Nanobody design against an antibiotic biosynthesis monooxygenase

The target is an antibiotic biosynthesis monooxygenase from Pseudomonadota, possibly a single domain of it.

Target sequence: MIHAHPGRQEDAFQAIQEVVHYVARTKPGFLWSNLAKSTDGKTVVNIEAISGAGKVDEFFSDPVFVEKFRKLDAVSTSEFHTYQVDDLVLPGLPAA

Starting nanobody, numbered sequentially along the chain: EVQLVESGGGLVQAGGSLRLSCVASGIIISGKFMAWYRQPPGNERDWVATILHDNTFYADSVKGRFTVSRDNAKNTLYLQMNSLEPEDTATYYCWDNRYDIWGQGTLVTVSS

Predicted complex (target, then binder):
Amino acid sequence: MIHAHPGRQEDAFQAIQEVVHYVARTKPGFLWSNLAKSTDGKTVVNIEAISGAGKVDEFFSDPVFVEKFRKLDAVSTSEFHTYQVDDLVLPGLPAA
Amino acid sequence: EVQLVESGGGLVQAGGSLRLSCVASGIIISGKFMAWYRQPPGNERDWVATILHDNTFYADSVKGRFTVSRDNAKNTLYLQMNSLEPEDTATYYCWDNRYDIWGQGTLVTVSS
């Protein structure tokens, strides 16, 4: 969860977008990401799926990642949570 | 005007513990992106641990032995180091992301 500074939602979105594109391009185990802006202009959400979830710590050893993340931190406050995916719910199929 | 001052380093036997402190002045550290790095003698500076809001991240070599934390009332970042090994010998530096500033470092020497 990314809490943008007042008036800075678009800057925060562009900053996290750069981070996520870098991770997708360079880090093993990246699967997908969903980036979303809140409609009230206050937050951005990045829901990122990676294999081998314990590897996120190693991102912080990468100075390029850190520099890109610094740009995000200049315009927002970030909260990180790691989740284990326990269910995937899809819309029901019509009765055949 | 913004300063980070590390302390708590020293000589310790292998298996021992130390707690490093990084006192910040001119900035408020609550919730901020900060990290510990170390530079072993004759080597490059290595990442040790990061704290960001309430999340902590660790290099594999220290995971389970080191804990980063902060005391917002004292504006101080800590690194608790347990089960120290000779390979942990280094100068330890506190770093603040916002200003890209470092402290002066505190030397930790782990004897076998």

All structures and binding outcomes here are computed predictions, not laboratory measurements.

1. What do Y58S in CDR2 and R98Y in CDR3 do to the starting design? Result: Computed binding goes down sharply. In the starting design, Y58 hydrogen-bonds through its backbone to target D57, and R98 only grazes target D73. The variant has no reliable pose, and these modest contacts do not explain so large a drop. The starting design remains the incumbent, the best design so far.

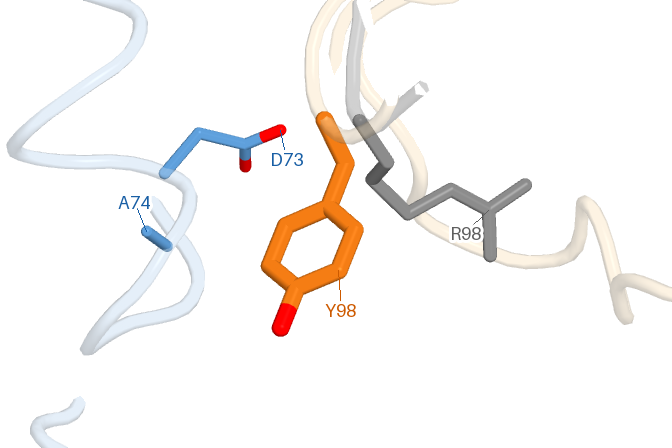
R98Y near target D73 and A74, with the old side chain gray, the new one orange and target residues blue. Only one of the repeated predictions is pictured each time, with dashes for its possible hydrogen bonds; a bond that most other predictions lack is treated as absent in the text.

2. How does CDR2 respond to H53Q, N55I and Y58Q? Result: The variant is predicted to bind more weakly. In the incumbent, H53 rests against target E79, while N55 touches target F80 and hydrogen-bonds to its backbone. Isoleucine has no side-chain group to make that bond. With three substitutions and an uncertain pose, however, the cause stays open, and none is kept.

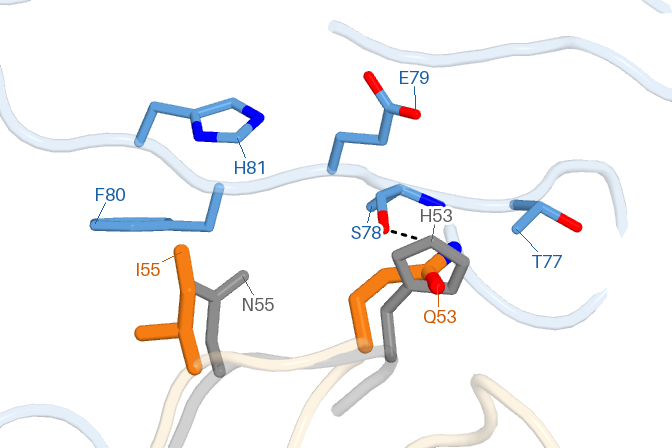
H53Q and N55I beside target residues T77 to H81.

3. What follows from T50S and Y58I in CDR2, with N97D in CDR3? Result: This combination is far inferior by the score and cannot be placed reliably on the target. Serine removes a methyl group from T50, which touches target F60. N97 contacts target R70 and hydrogen-bonds to target D73, so an aspartate here could face repulsion from that acidic neighbour. The incumbent stands.

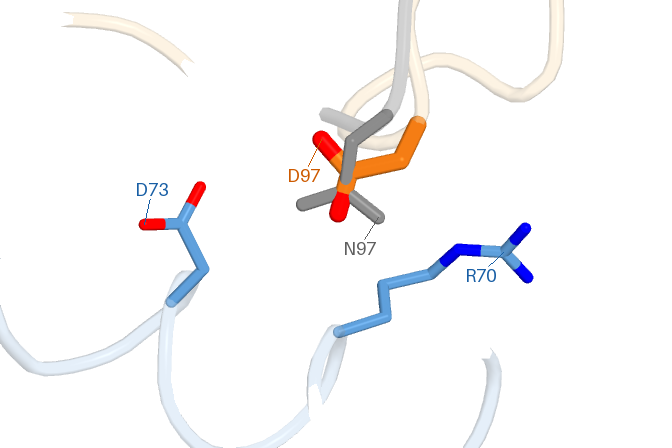
N97D with target R70 and D73, overlaid on the incumbent's pose.

4. How does the nanobody fare with N55R, N97D and R98E? Result: Computed binding falls a long way. Arginine replaces the small amide that bonds to the backbone of target F80, and CDR3 gains two acidic residues near target R70 and D73. Attraction to the former could compete with repulsion from the latter, but no dependable pose emerges to show this. All three are dropped.

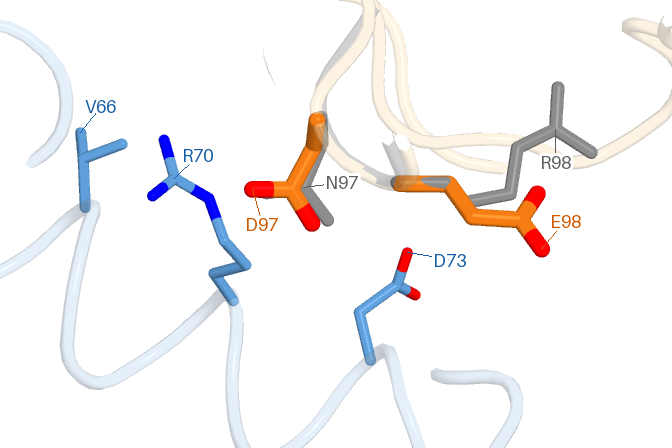
N97D and R98E near target V66, R70 and D73, overlaid on the incumbent's pose.

5. What happens with L52Y, N55F and Y58F, all in CDR2? Result: The variant is predicted to bind more tightly and becomes the incumbent. Y52 keeps the leucine's contacts with target F69 and F80, and adds hydrogen bonds to target D73 and the backbone of target S78. Tyrosine suits such a spot, offering a ring to the phenylalanines and a hydroxyl to the polar groups. F55 gives up the asparagine's hydrogen bond but spreads across target E79, F80 and H81, while F58 retains the backbone bond to target D57.

Elsewhere, binder D60 gains a salt bridge to target K55 and a backbone hydrogen bond to target E58, and binder D100 loses its salt bridge to target R70. The gain belongs to the three substitutions as a set.

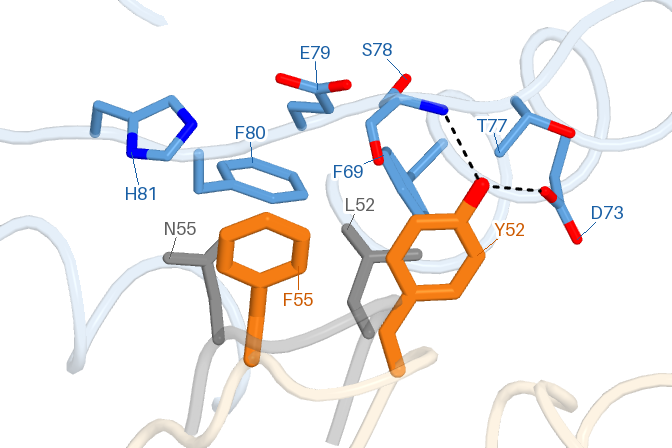
L52Y and N55F among target F69, D73 and T77 to H81.

6. What is the effect of F33N in CDR1, together with T50R and R98Q? Result: Computed binding drops steeply, and the pose becomes uncertain. The incumbent's F33 sits against target F60, V66 and F69, and its T50 also touches target F60. A polar amide and a long charged side chain are probably poor partners for this hydrophobic patch. R98, whose backbone now bonds to target R70, changes too, so the causes cannot be separated. Nothing is carried forward.

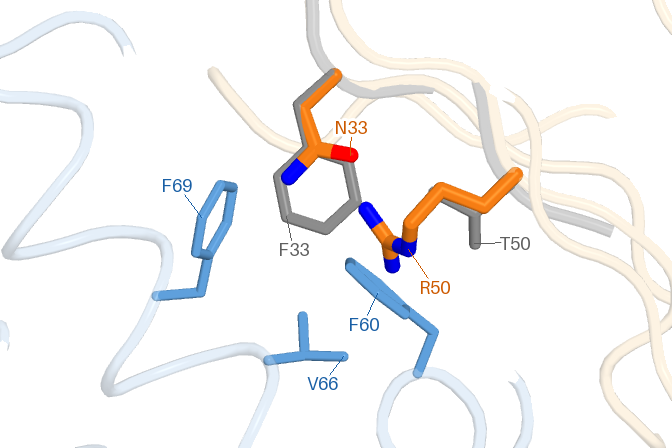
F33N and T50R near target F60, V66 and F69, overlaid on the incumbent's pose.

7. Where do F33L, T50I and Y52D take the design? Result: By the score, the variant is greatly inferior to the incumbent, which stays. Positions 33 and 50 offer hydrophobic side chains to target F60, although with altered shapes. Y52D removes the ring lying against target F69 and F80 and brings a negative charge toward target D73. That is a plausible liability, but no trustworthy pose is available to confirm it.

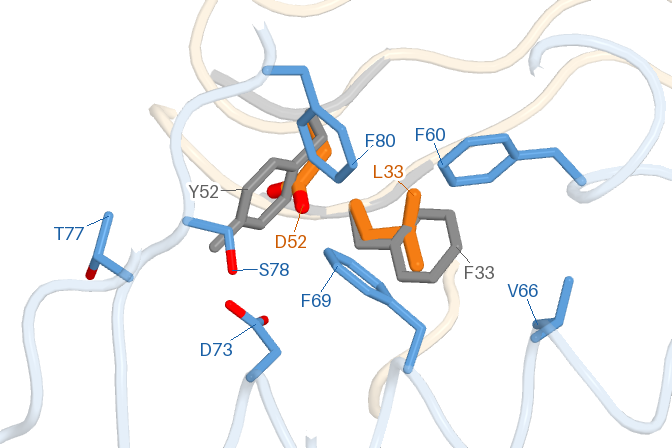
Y52D and F33L with target F60, V66, F69, D73, S78 and F80, overlaid on the incumbent's pose.

8. What comes of pairing F55L with R98M? Result: The pair is predicted to bind much more weakly, with no settled pose, and is set aside. Leucine is hydrophobic but lacks the flat face that F55 presents to target E79, F80 and H81. Methionine could in principle keep the backbone bond from position 98 to target R70, but it removes a positive charge. Either substitution may contribute.

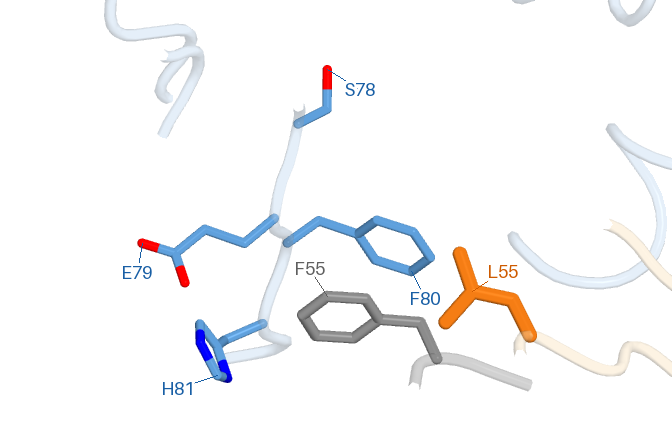
F55L beside target S78, E79, F80 and H81.

9. What happens when Y52L and F58Y restore two starting residues? Result: Computed binding goes down by a wide margin, so the incumbent is unchanged. L52 still touches target F69 and F80 but loses the contacts and hydrogen bonds with target D73 and S78. Y58 makes the same backbone bond as F58. Binder D60 picks up contact with target E58, and N97 a backbone bond to target R70, without making up the difference. The lost tyrosine bonds are the likeliest cause, and F55 alone does not sustain the incumbent's score.

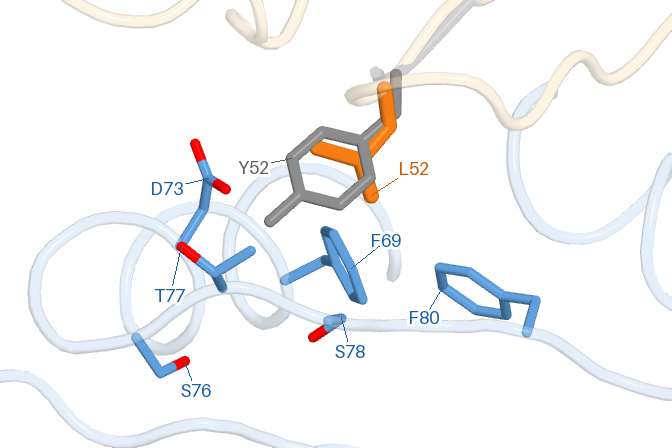
Y52L with target F69, D73, S76, T77, S78 and F80.

10. How does Y52W compare on its own? Result: It is far inferior by the score and is not kept. The variant loses its well-defined pose even though position 52 remains aromatic. Tryptophan is bulkier and lacks the hydroxyl that can bond to target D73 and the backbone of target S78. The site therefore seems to need tyrosine's particular shape and polar tip.

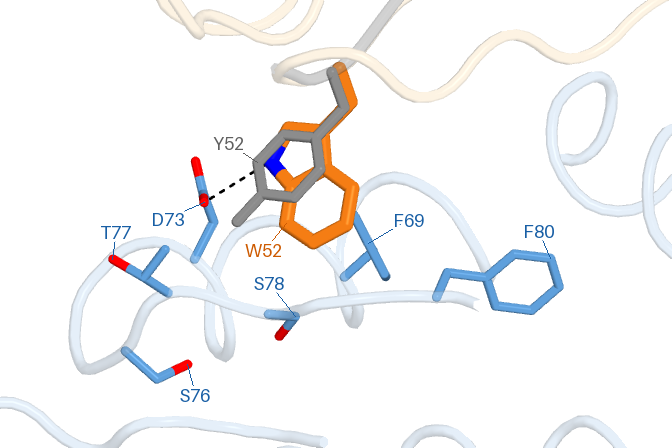
Y52W with target F69, D73, S76, T77, S78 and F80.

11. What do F58Y and N97D do together? Result: Much weaker binding is predicted, and the incumbent holds. Tyrosine at 58 has already made the backbone bond to target D57 in other designs, which shifts suspicion toward N97D. The incumbent's N97 lies against target R70, yet a negative charge there yields no reliable pose. Aspartate at 97 has now appeared in three heavily penalized variants, though never alone.

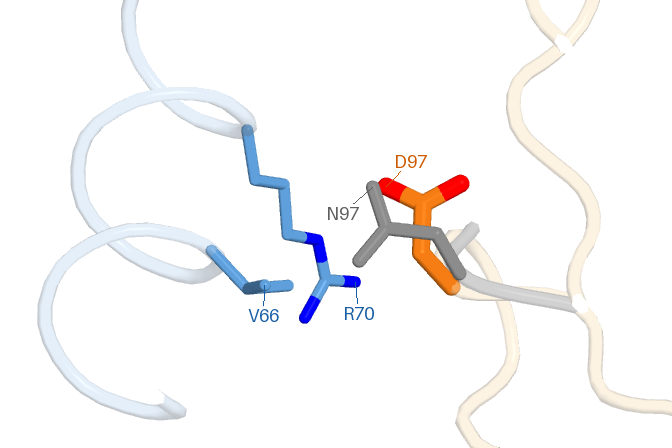
N97D near target V66 and R70, overlaid on the incumbent's pose.

12. What about F33I, Y52W and F58I in combination? Result: Computed binding declines greatly, and all three are discarded. Branched isoleucines replace the ring facing target F60, V66 and F69 and the residue whose backbone bonds to target D57. No clear pose is found. Because Y52W alone causes a large drop, this variant says little about either isoleucine.

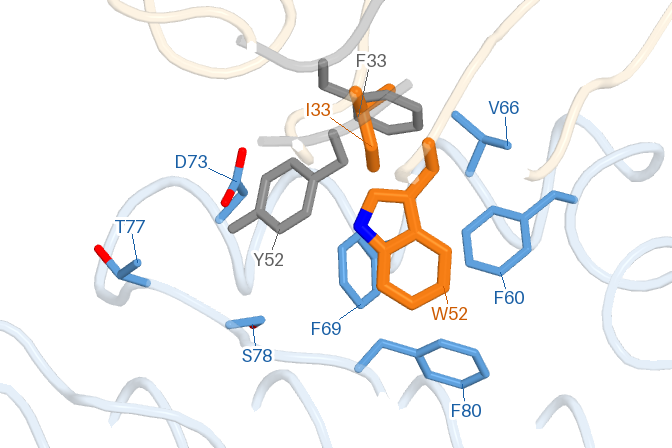
Y52W and F33I with target F60, V66, F69, D73, S78 and F80.

13. How does the single substitution F33M fare? Result: Computed binding goes up, making this the new incumbent. M33 keeps the contacts with target F60 and F69 and loses the one with target V66, so the contacts alone do not explain the gain. A flexible, unbranched hydrophobic chain may fit against the two target rings more comfortably. Leucine and isoleucine were tried here only alongside changes to Y52, so they cannot be fairly compared.

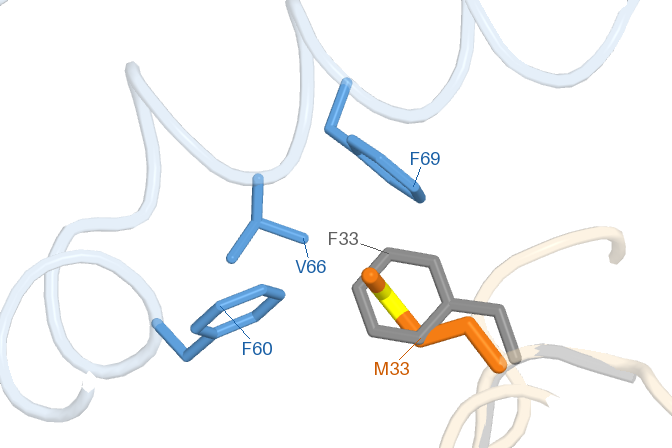
F33M with target F60, V66 and F69.

14. What is the outcome of N97M and R98E in CDR3? Result: The variant is superior by the score, and both substitutions are carried forward. Whereas N97 touches only target R70, M97 also reaches target V66 and F69, plausibly covering more of the hydrophobic helix face. R98 has no consistent contact in the preceding design, while E98 hydrogen-bonds through its backbone to target R70. Its negative charge may suit that arginine, but no salt bridge is seen, and neither substitution is tested alone.

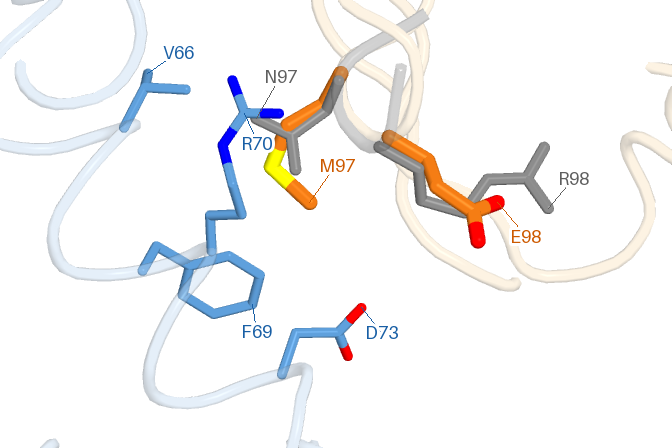
N97M and R98E with target V66, F69, R70 and D73.

15. What does Y52P do to the incumbent? Result: This variant is predicted to bind far more weakly and is rejected. Proline can neither span target F69 and F80 as tyrosine does nor supply its hydrogen bonds to target D73 and S78. It may also distort the start of CDR2, although the pose is too uncertain to tell.

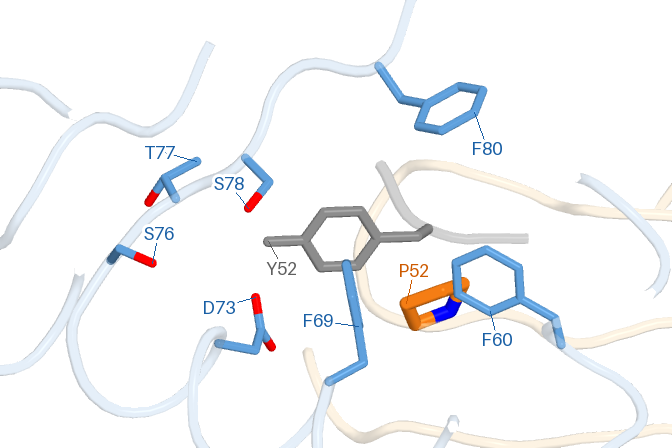
Y52P with target F60, F69, D73, S76, T77, S78 and F80.

16. What changes with F55G? Result: Computed binding goes down, and the incumbent is retained. F55 lies across target E79, F80 and H81, whereas G55 makes no lasting contact with the target. This single substitution suggests that the ring contributes useful packing, though glycine may also loosen the loop.

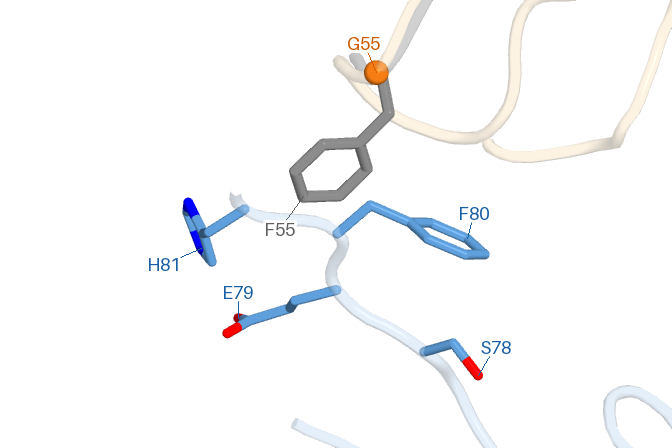
F55G beside target S78, E79, F80 and H81.

The best design overall carries F33M, L52Y, N55F, Y58F, N97M and R98E. It is far superior to the start by the score, and its interface is predicted with confidence.

Final sequence: EVQLVESGGGLVQAGGSLRLSCVASGIIISGKMMAWYRQPPGNERDWVATIYHDFTFFADSVKGRFTVSRDNAKNTLYLQMNSLEPEDTATYYCWDMEYDIWGQGTLVTVSS

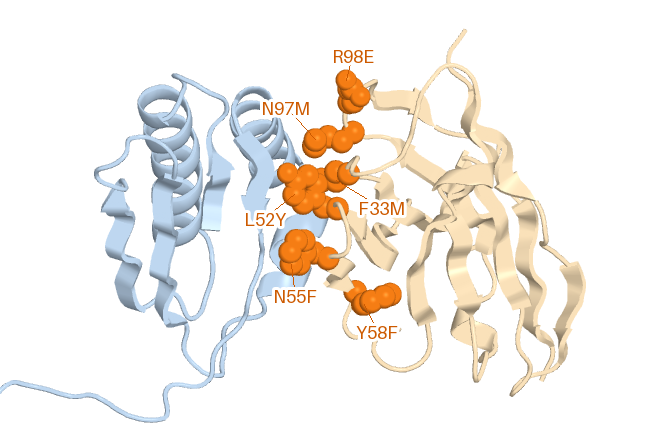
The whole final complex, with the target pale blue, the binder pale orange and side chains that differ from the start as orange spheres.

For this target, the predictions favor hydrophobic cover over its F60, V66, F69 and F80, supplied by binder M33, W47, T50, F57, W95 and M97. The clearest preference is for tyrosine at binder position 52, packing against the target's phenylalanines while hydrogen-bonding to its D73 and the backbone of its S78. Phenylalanine is favored at binder position 55, against target E79 to H81. Binder F58 and E98 bond through their backbones, so their side-chain needs are less certain. Framework D60 and K63, never varied, form salt bridges with target K55 and D57 respectively.

The predictions argue against replacing binder Y52, even with tryptophan, and against stripping position 55 of its ring. More tentatively, since these changes come only in combinations, they disfavor aspartate at 97 and asparagine at 33 or arginine at 50 facing the target's hydrophobic patch.